The binder covered a surface of phosphohistidine phosphatase, from Ornithinimicrobiaceae, made up of an exposed strand edge and the helices and loops beside it. A 67-residue minibinder laid one of its own strands along that edge and rested its second helix alongside. The structures and binding effects described here, however plausible, were computed and not measured.

Target sequence: MPTLVLVRHAKAEVAPPGPGGDHARELSSRGRRDAAALGGLLTDGGWAPGLALVSTAARAVQTLEGLIGAREVETWPTRRIYDGGIDGVLEAVREVPEEVGVLWVVGHEPVMSSTAWELTDTGEQDDSRAALHGGLPTAAAAVLELSVPWSDAGPGVAMLRTVLHGR

Starting binder: MAAGWVVRIRLPDLSPEDRALAERVIERFQRNPKSADELAEALSIAHELGVDLEGRGRPRLSRRPAR

Modelled complex:
Amino acid sequence: MPTLVLVRHAKAEVAPPGPGGDHARELSSRGRRDAAALGGLLTDGGWAPGLALVSTAARAVQTLEGLIGAREVETWPTRRIYDGGIDGVLEAVREVPEEVGVLWVVGHEPVMSSTAWELTDTGEQDDSRAALHGGLPTAAAAVLELSVPWSDAGPGVAMLRTVLHGR
Amino acid sequence: MAAGWVVRIRLPDLSPEDRALAERVIERFQRNPKSADELAEALSIAHELGVDLEGRGRPRLSRRPAR
């Protein structure tokens, strides 16, 4: 069963100066610590990744660095996770090689929690998704189990396993 | 059999100065950045120029710095 881990980047600096604007905004010291803690939780839970997709934003790339620690992980940076919305995330997920068992996606709110909500939306009333209500805090990860191949990712194909918090 | 990572690049119309910068950034990106800071710098410059970079393969993130 494919496992999809949707991560909101860790805490970034509040007042980003200079060129690059929002895209260049970097993690705070707290954010770096929380990212490392979240990576430990994910790997201790058995969810070390075969592949990571990451938004091109500096804070997302830096979050991924903290998550993976000393591990070498195949990484696909793509702007579609920065500004492509839910559709951009799903397009990128559908391109993942089917031999990947655990996929990490590091991106932004509200898109990460909205993607998790859409993927778990069976059309039935269901309390199992309550942990997604109100979105994901920084350095939080929604762990989803898909019942379909990566190429078939879409609404209602996943179950929420848990939400982990690095802080 | 390729060893590096696959790069997808889309270029806007750029001034000659911005094109020269974009070419340097693309070259650095194609070398498969060795650290998250190097990757983030390349992606940030590309973003400012409107250059669309996408990488696939085995980029080496999170190596501990050499002492």
């Amino acid at each position: 069963m494919p496992t999809l881990v949707l991560v909101r980047h860790a805490k970034a600096e509040v007042a980003p100066p200079g060129p690059g604007g929002d895209h260049a905004r970097e993690l705070s010291s707290r954010g770096r610590r929380d990212a490392a803690a979240l990576g430990g939780l994910l790997t201790d839970g058995g969810w070390a990744p075969g592949l990571a997709l990451v938004s091109t934003a500096a804070r997302a790339v830096q979050t991924l660095e903290g998550l993976i620690g000393a591990r070498e992980v195949e990484t696909w940076p793509t702007r579609r996770i920065y500004d492509g919305g839910i559709d951009g995330v799903l397009e990128a997920v559908r391109e993942v090689p089917e031999e990947v068992g655990v996929l990490w996606v590091v991106g932004h709110e509200p898109v990460m929690s909205s993607t998790a909500w859409e993927l778990t939306d069976t059309g039935e009333q269901d309390d199992s998704r309550a942990a997604l209500h109100g979105g994901l805090p920084t350095a939080a990860a929604a762990v989803l189990e898909l019942s379909v191949p990566w190429s078939d990712a879409g609404p209602g194909v996943a179950m929420l396993r848990t939400v982990l918090h690095g802080r | 059999m390729a060893a590096g990572w696959v790069v997808r690049i889309r270029l806007p119309d750029l001034s000659p100065e911005d094109r020269a910068l974009a070419e340097r950034v693309i070259e650095r990106f194609q070398r498969n950045p060795k650290s998250a800071d190097e990757l983030a710098e390349a992606l940030s410059i590309a973003h400012e120029l409107g250059v669309d970079l996408e990488g696939r393969g085995r980029p080496r993130l999170s190596r501990r710095p050499a002492r």

The first mutant combined L43E, E48D and R63Q. In the binder's second helix, Leu43 had rested on the target's Thr56 and Glu48 had hydrogen-bonded to the backbone of its Gly20, while the binder's Arg63 had no steady partner. The predicted effect on binding, judged against the start, was a large reduction. No reliable pose emerged. Burying a charge in place of leucine was a plausible cause, though the substitutions could not be separated.

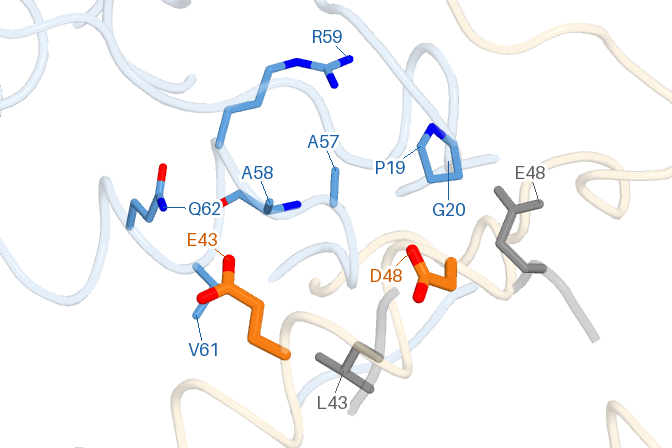
L43E and E48D, laid onto the earlier pose near the target's Gly20, Ala58 and Val61, with old side chains gray, new ones orange and target residues blue. Only one of the repeated predictions is pictured each time, with dashes for its possible hydrogen bonds; some don't hold up in repeat predictions, and the text doesn't count them.

The next mutant paired E48A, at the glutamate touching the target's Gly20, with D52N, at a strand aspartate that grazed its Arg79. All told, this variant was predicted to bind far more strongly, and it became the running best. Ala48 made no steady contact and Asn52 still only brushed the target's Arg79, while the binder's His47 gained the target's Tyr82 and its Phe29 lost the target's Pro77. Shedding negative charge may have suited this glutamate-rich target, and the hydrogen bond was evidently dispensable.

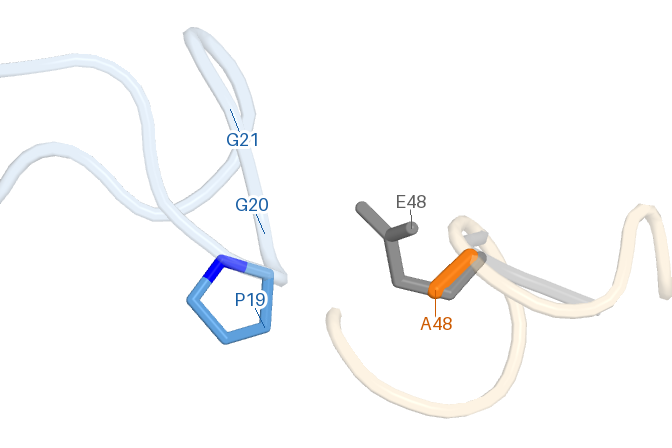
E48A beside the target's Pro19, Gly20 and Gly21.

S44T, P59Y and L61P followed. The binder's Ser44 had lightly touched the target's His23, Ala24 and Ala58, Pro59 had lain on the target's Thr75, and Leu61 on its Leu64 and Ile68. This mutant came out about level with the running best in the prediction and was set aside. Thr44 hydrogen-bonded to the target's His23, Tyr59 reached its Glu65 and Ile68 and paired backbones with its Val73, and Pro61 sat against its Glu65 and Ile68. The added contacts brought no net gain.

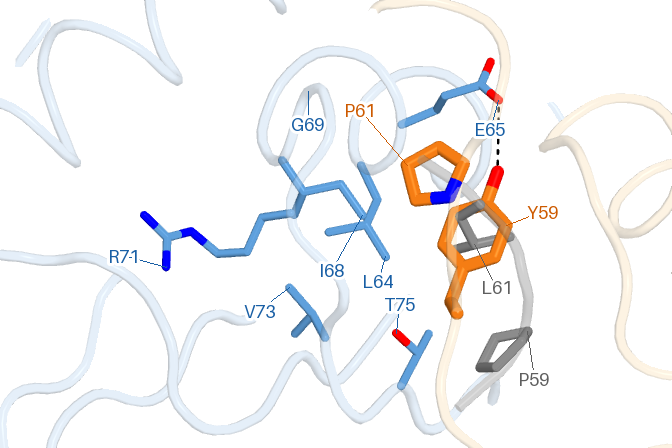
P59Y and L61P near the target's Glu65, Ile68 and Val73.

P59Y and L61P were then combined with P33R, at a loop proline with no steady target contact. Per the model, binding moved upward, and all three were carried forward. Tyr59 lay on the target's Thr75 and again paired with its Val73, Pro61 met its Glu65 and Ile68, and Arg33 found no partner. Unlike proline, tyrosine has a backbone NH to offer, which probably extended the strand pairing. The difference from the previous mutant lay in adding P33R, keeping Ser44, or both.

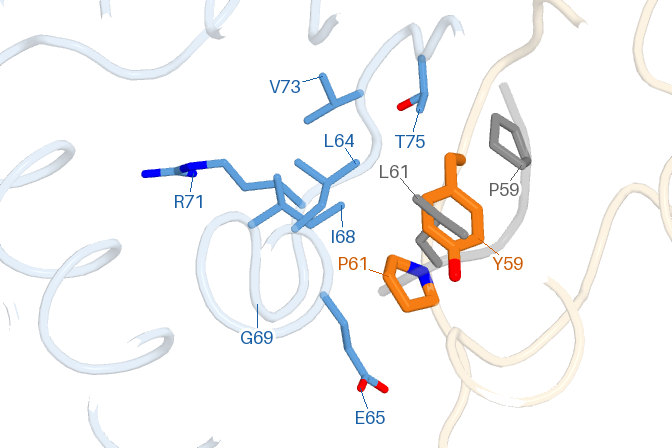
L61P and P59Y near the target's Ile68, Val73 and Thr75.

Next came S44E and R60H. The binder's Ser44 now hydrogen-bonded to the target's His23 and touched its Ala24, and Arg60 lay against the target's Glu72. When it came to this pair, predicted binding got much worse. Both new side chains formed hydrogen bonds, Glu44 with the target's His23 and Ala24 and His60 with its Glu72, but the binder's Ala40 lost the target's Val61. Crowding at the helix or the shift toward negative charge may have outweighed the new bonds.

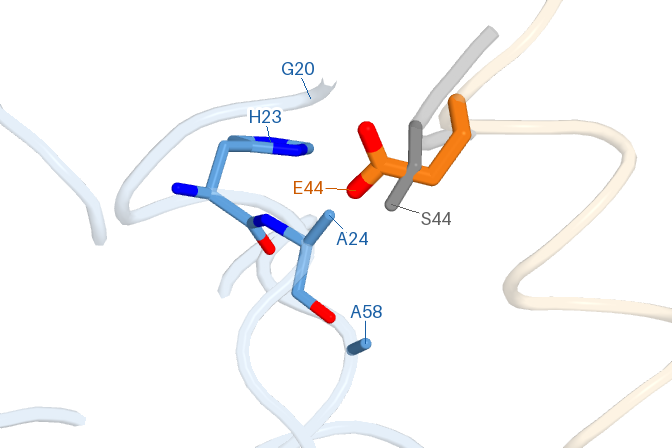
S44E near the target's His23, Ala24 and Ala58.

R56P, R58F and Y59Q all altered the binder's pairing strand. Arg56 had lain on the target's Trp76 and formed a salt bridge with its Glu95, Arg58 had formed one with its Glu72, and Tyr59 had covered its Thr75. In a phrase, the prediction was far worse. The complex could not be modelled with confidence, perhaps because the salt bridges were gone and proline fits poorly within a strand.

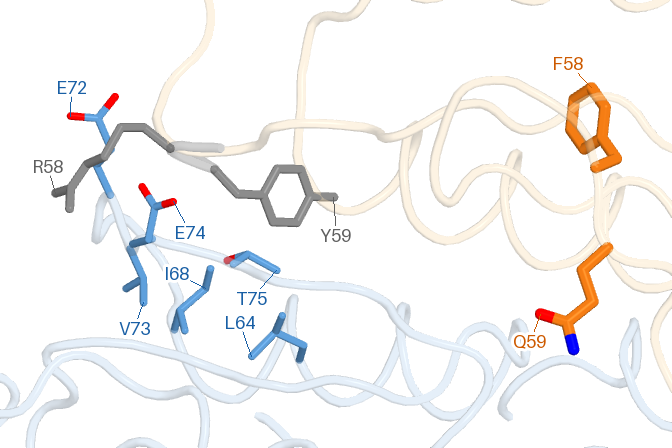
R58F and Y59Q, laid onto the earlier pose along the target's Glu72 to Thr75.

L11M and N32P changed binder loop residues that had no steady contact with the target. Their computed effect on binding was an improvement, and this mutant became the running best. Neither new residue gained a partner, so the contacts did not explain the result. Proline may have stiffened its loop.

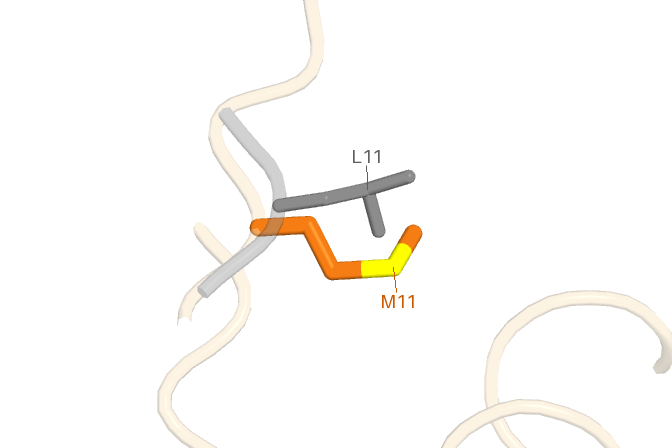
L11M, with no target residue close enough to be drawn.

Another mutant joined F29Y, D37E and N52K. The binder's Phe29 was back on the target's Pro77, and Asn52 skimmed its Arg79. Asp37 had a salt bridge to the target's Arg32 and a hydrogen bond to its Gln62, though it also lay near its Glu26 and Glu65. Overall, this variant was predicted to bind far more weakly. It had no dependable pose. An added hydroxyl, a longer acid or a lysine near the target's arginine could each have contributed.

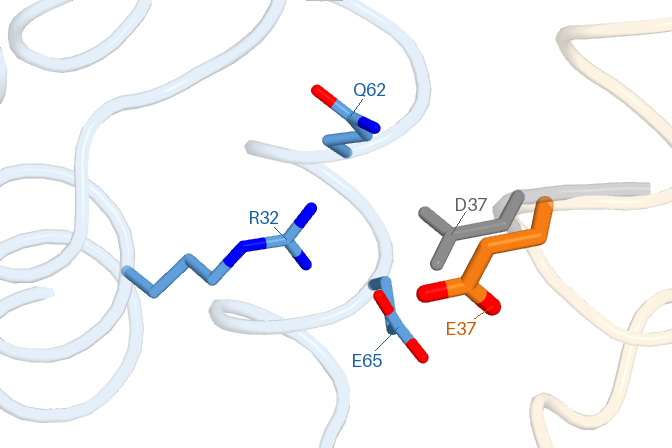
D37E near the target's Arg32, Gln62 and Glu65.

L43A shortened the leucine on the target's Thr56, and R64T removed a binder arginine near the like-charged Arg32 of the target. The pair came out far behind the running best in the prediction. Ala43 still reached the target's Thr56 and Thr64 had no steady contact, but the binder's Ala40 lost the target's Val61. Alanine probably left the interface underfilled, consistent with the earlier loss involving L43E, although neither was tested alone.

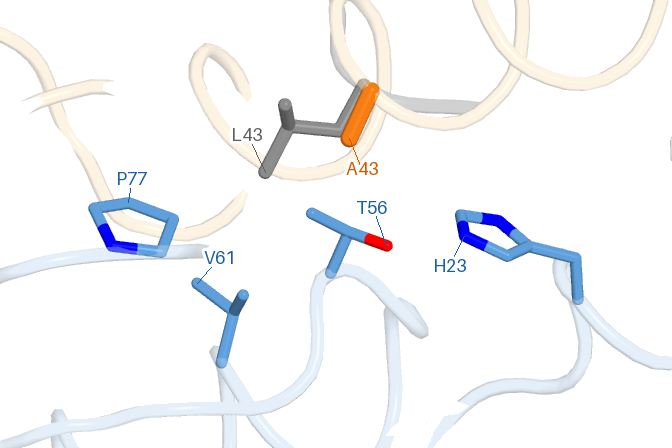
L43A among the target's His23, Thr56, Val61 and Pro77.

W5I, E54Q and G57K came next. The binder's Trp5 had covered the target's Thr75 and Pro77, Glu54 had hydrogen-bonded to its Thr78 and the backbone of its Arg79, and Gly57 had paired backbones with its Thr75. Modelled binding moved sharply downward. With no trustworthy pose, the cause stayed uncertain, but isoleucine offers less surface than tryptophan, and lysine needs room that glycine does not.

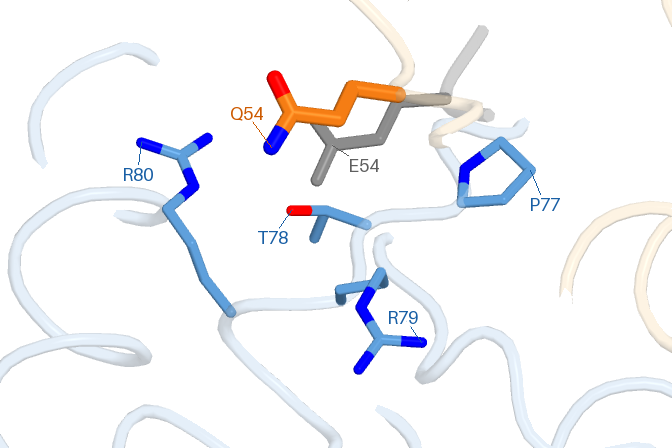
E54Q near the target's Thr78, Arg79 and Arg80.

A40Y, A48L and E54K were tried together. The binder's Ala40 had nestled against the target's Ala58 and Val61, Ala48 had just reached its Pro19, and Glu54 had held its Thr78 and Arg79. Here, predicted binding got far worse. No convincing pose was found. Tyrosine was probably too large for the alanine's space, and lysine would have faced the target's Arg79 and Arg80.

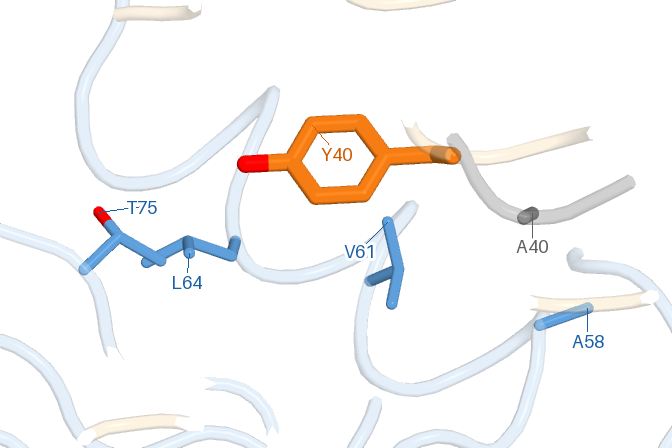
A40Y, laid onto the earlier pose near the target's Ala58 and Val61.

G57L and R58E replaced the binder glycine paired with the target's Thr75 and the arginine lying across its Glu72, Val73 and Glu74. Summed up briefly, the computed result was much worse. The pose became uncertain. Leucine may have crowded the paired strands, and the charge reversal would have turned a salt bridge into repulsion.

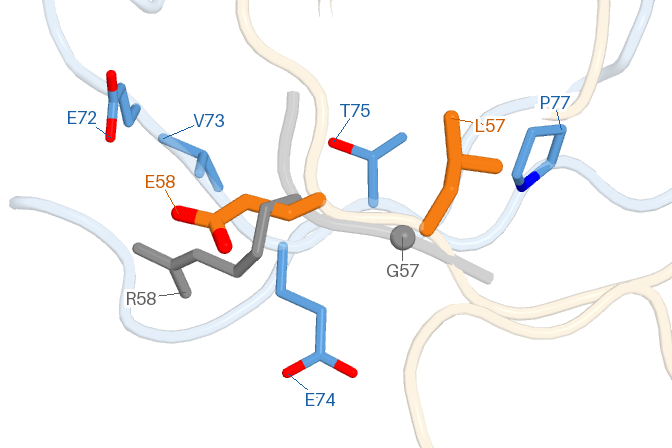
R58E and G57L along the target's Glu72 to Thr75 and Pro77.

F29Y was then paired with D37S, changing the ring on the target's Pro77 and the aspartate bonded to its Arg32 and Gln62. The predicted effect, against the running best, was a large reduction. Tyr29 only grazed the target's Pro77, Ser37 had no steady partner, and the binder's Arg58 slipped off the target's Val73 and Glu74. Either the added hydroxyl or the lost salt bridge might have unsettled the fit.

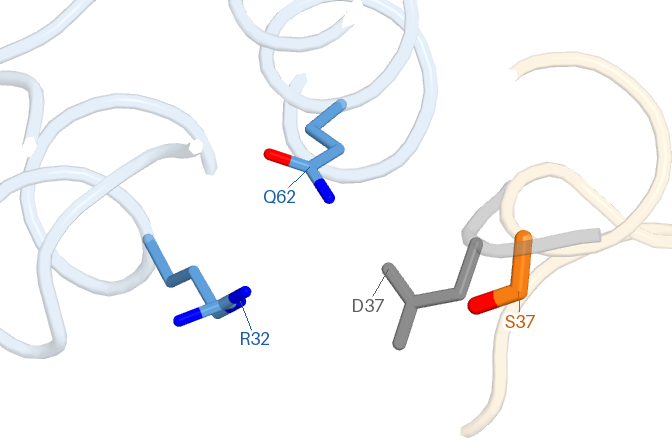
D37S near the target's Arg32 and Gln62.

D37S returned with S44T and Y59L, at the serine bonded to the target's His23 and the tyrosine on its Ile68 and Thr75. All told, this variant was predicted to bind about as well as the running best, which was retained. Ser37 again lacked a partner and Thr44 touched only the target's Ala24, but Leu59 kept the backbone pairing and fitted against the target's Leu64, Ile68 and Thr75. Leucine seemed to suit this hydrophobic patch. The tolerance of D37S here also cast suspicion on F29Y in the earlier losses, unless the other substitutions compensated.

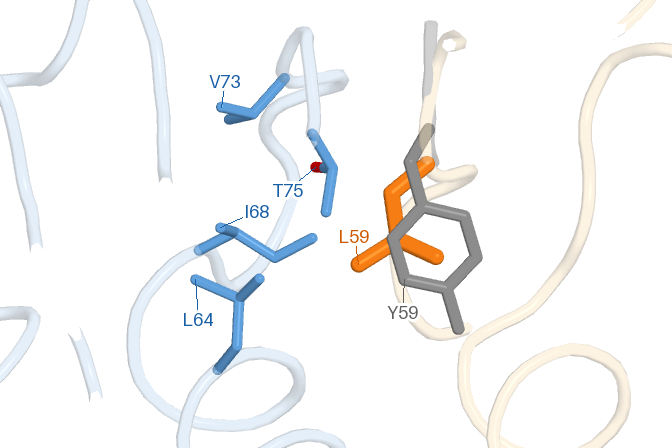
Y59L among the target's Leu64, Ile68, Val73 and Thr75.

S44Y and P61Y put large rings in place of the serine by the target's His23 and Ala24 and the proline on its Glu65 and Ile68. The mutant finished far behind the running best in the prediction. It yielded no reliable pose, and either ring may have been too bulky for its site.

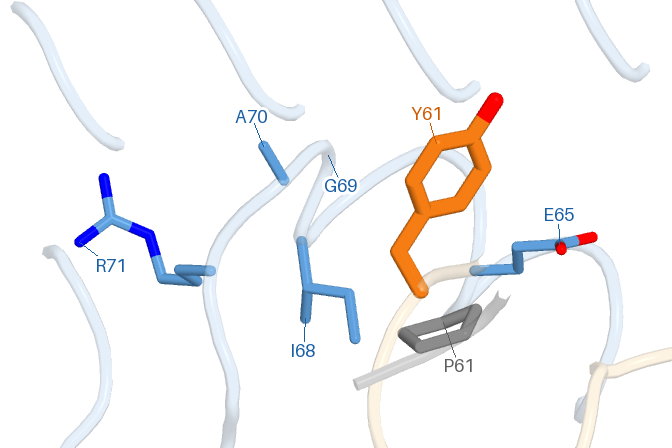
P61Y near the target's Glu65, Ile68 and Arg71.

A40E and Y59N replaced the alanine against the target's Ala58 and Val61 and the tyrosine on its Ile68 and Thr75. Per the model, binding moved steeply downward. The pose was again unresolved, plausibly because both substitutions put polar groups against largely nonpolar surface.

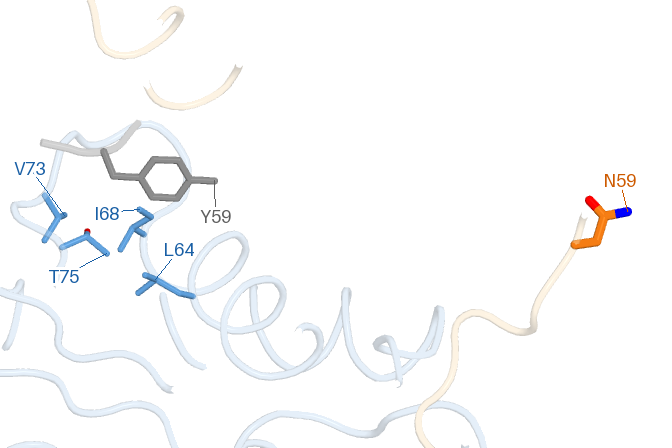
Y59N, laid onto the earlier pose near the target's Leu64, Ile68 and Thr75.

The best design overall carried L11M, N32P, P33R, E48A, D52N, P59Y and L61P. It had a confidently modelled interface and was predicted to bind far better than the start.

Final binder: MAAGWVVRIRMPDLSPEDRALAERVIERFQRPRKSADELAEALSIAHALGVNLEGRGRYRPSRRPAR

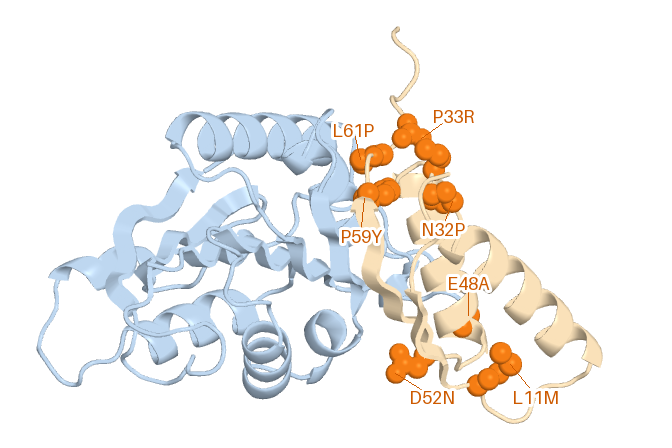
The final complex, with the target pale blue, the binder pale orange and the side chains that differ from the start as orange spheres.

Because substitutions were always grouped, the lessons for individual positions are inferences. The predictions favored a binder strand paired with the target's Val73 to Pro77, with glycine at binder position 57, Glu54 by the target's Thr78 and Arg79, and Arg56 and Arg58 facing its Glu95 and Glu72. They favored tyrosine or leucine at binder position 59 and a compact residue such as proline at 61, both by the target's Ile68, with the binder's Trp5 and Phe29 over the target's Pro77. Along the binder helix, they favored small side chains at 40 and 44, leucine at 43 and alanine at 48. They disfavored bulk or charge at binder positions 40, 44 and 57, a charged or shortened residue at 43, polar amides at 59, and loss of the strand's arginines.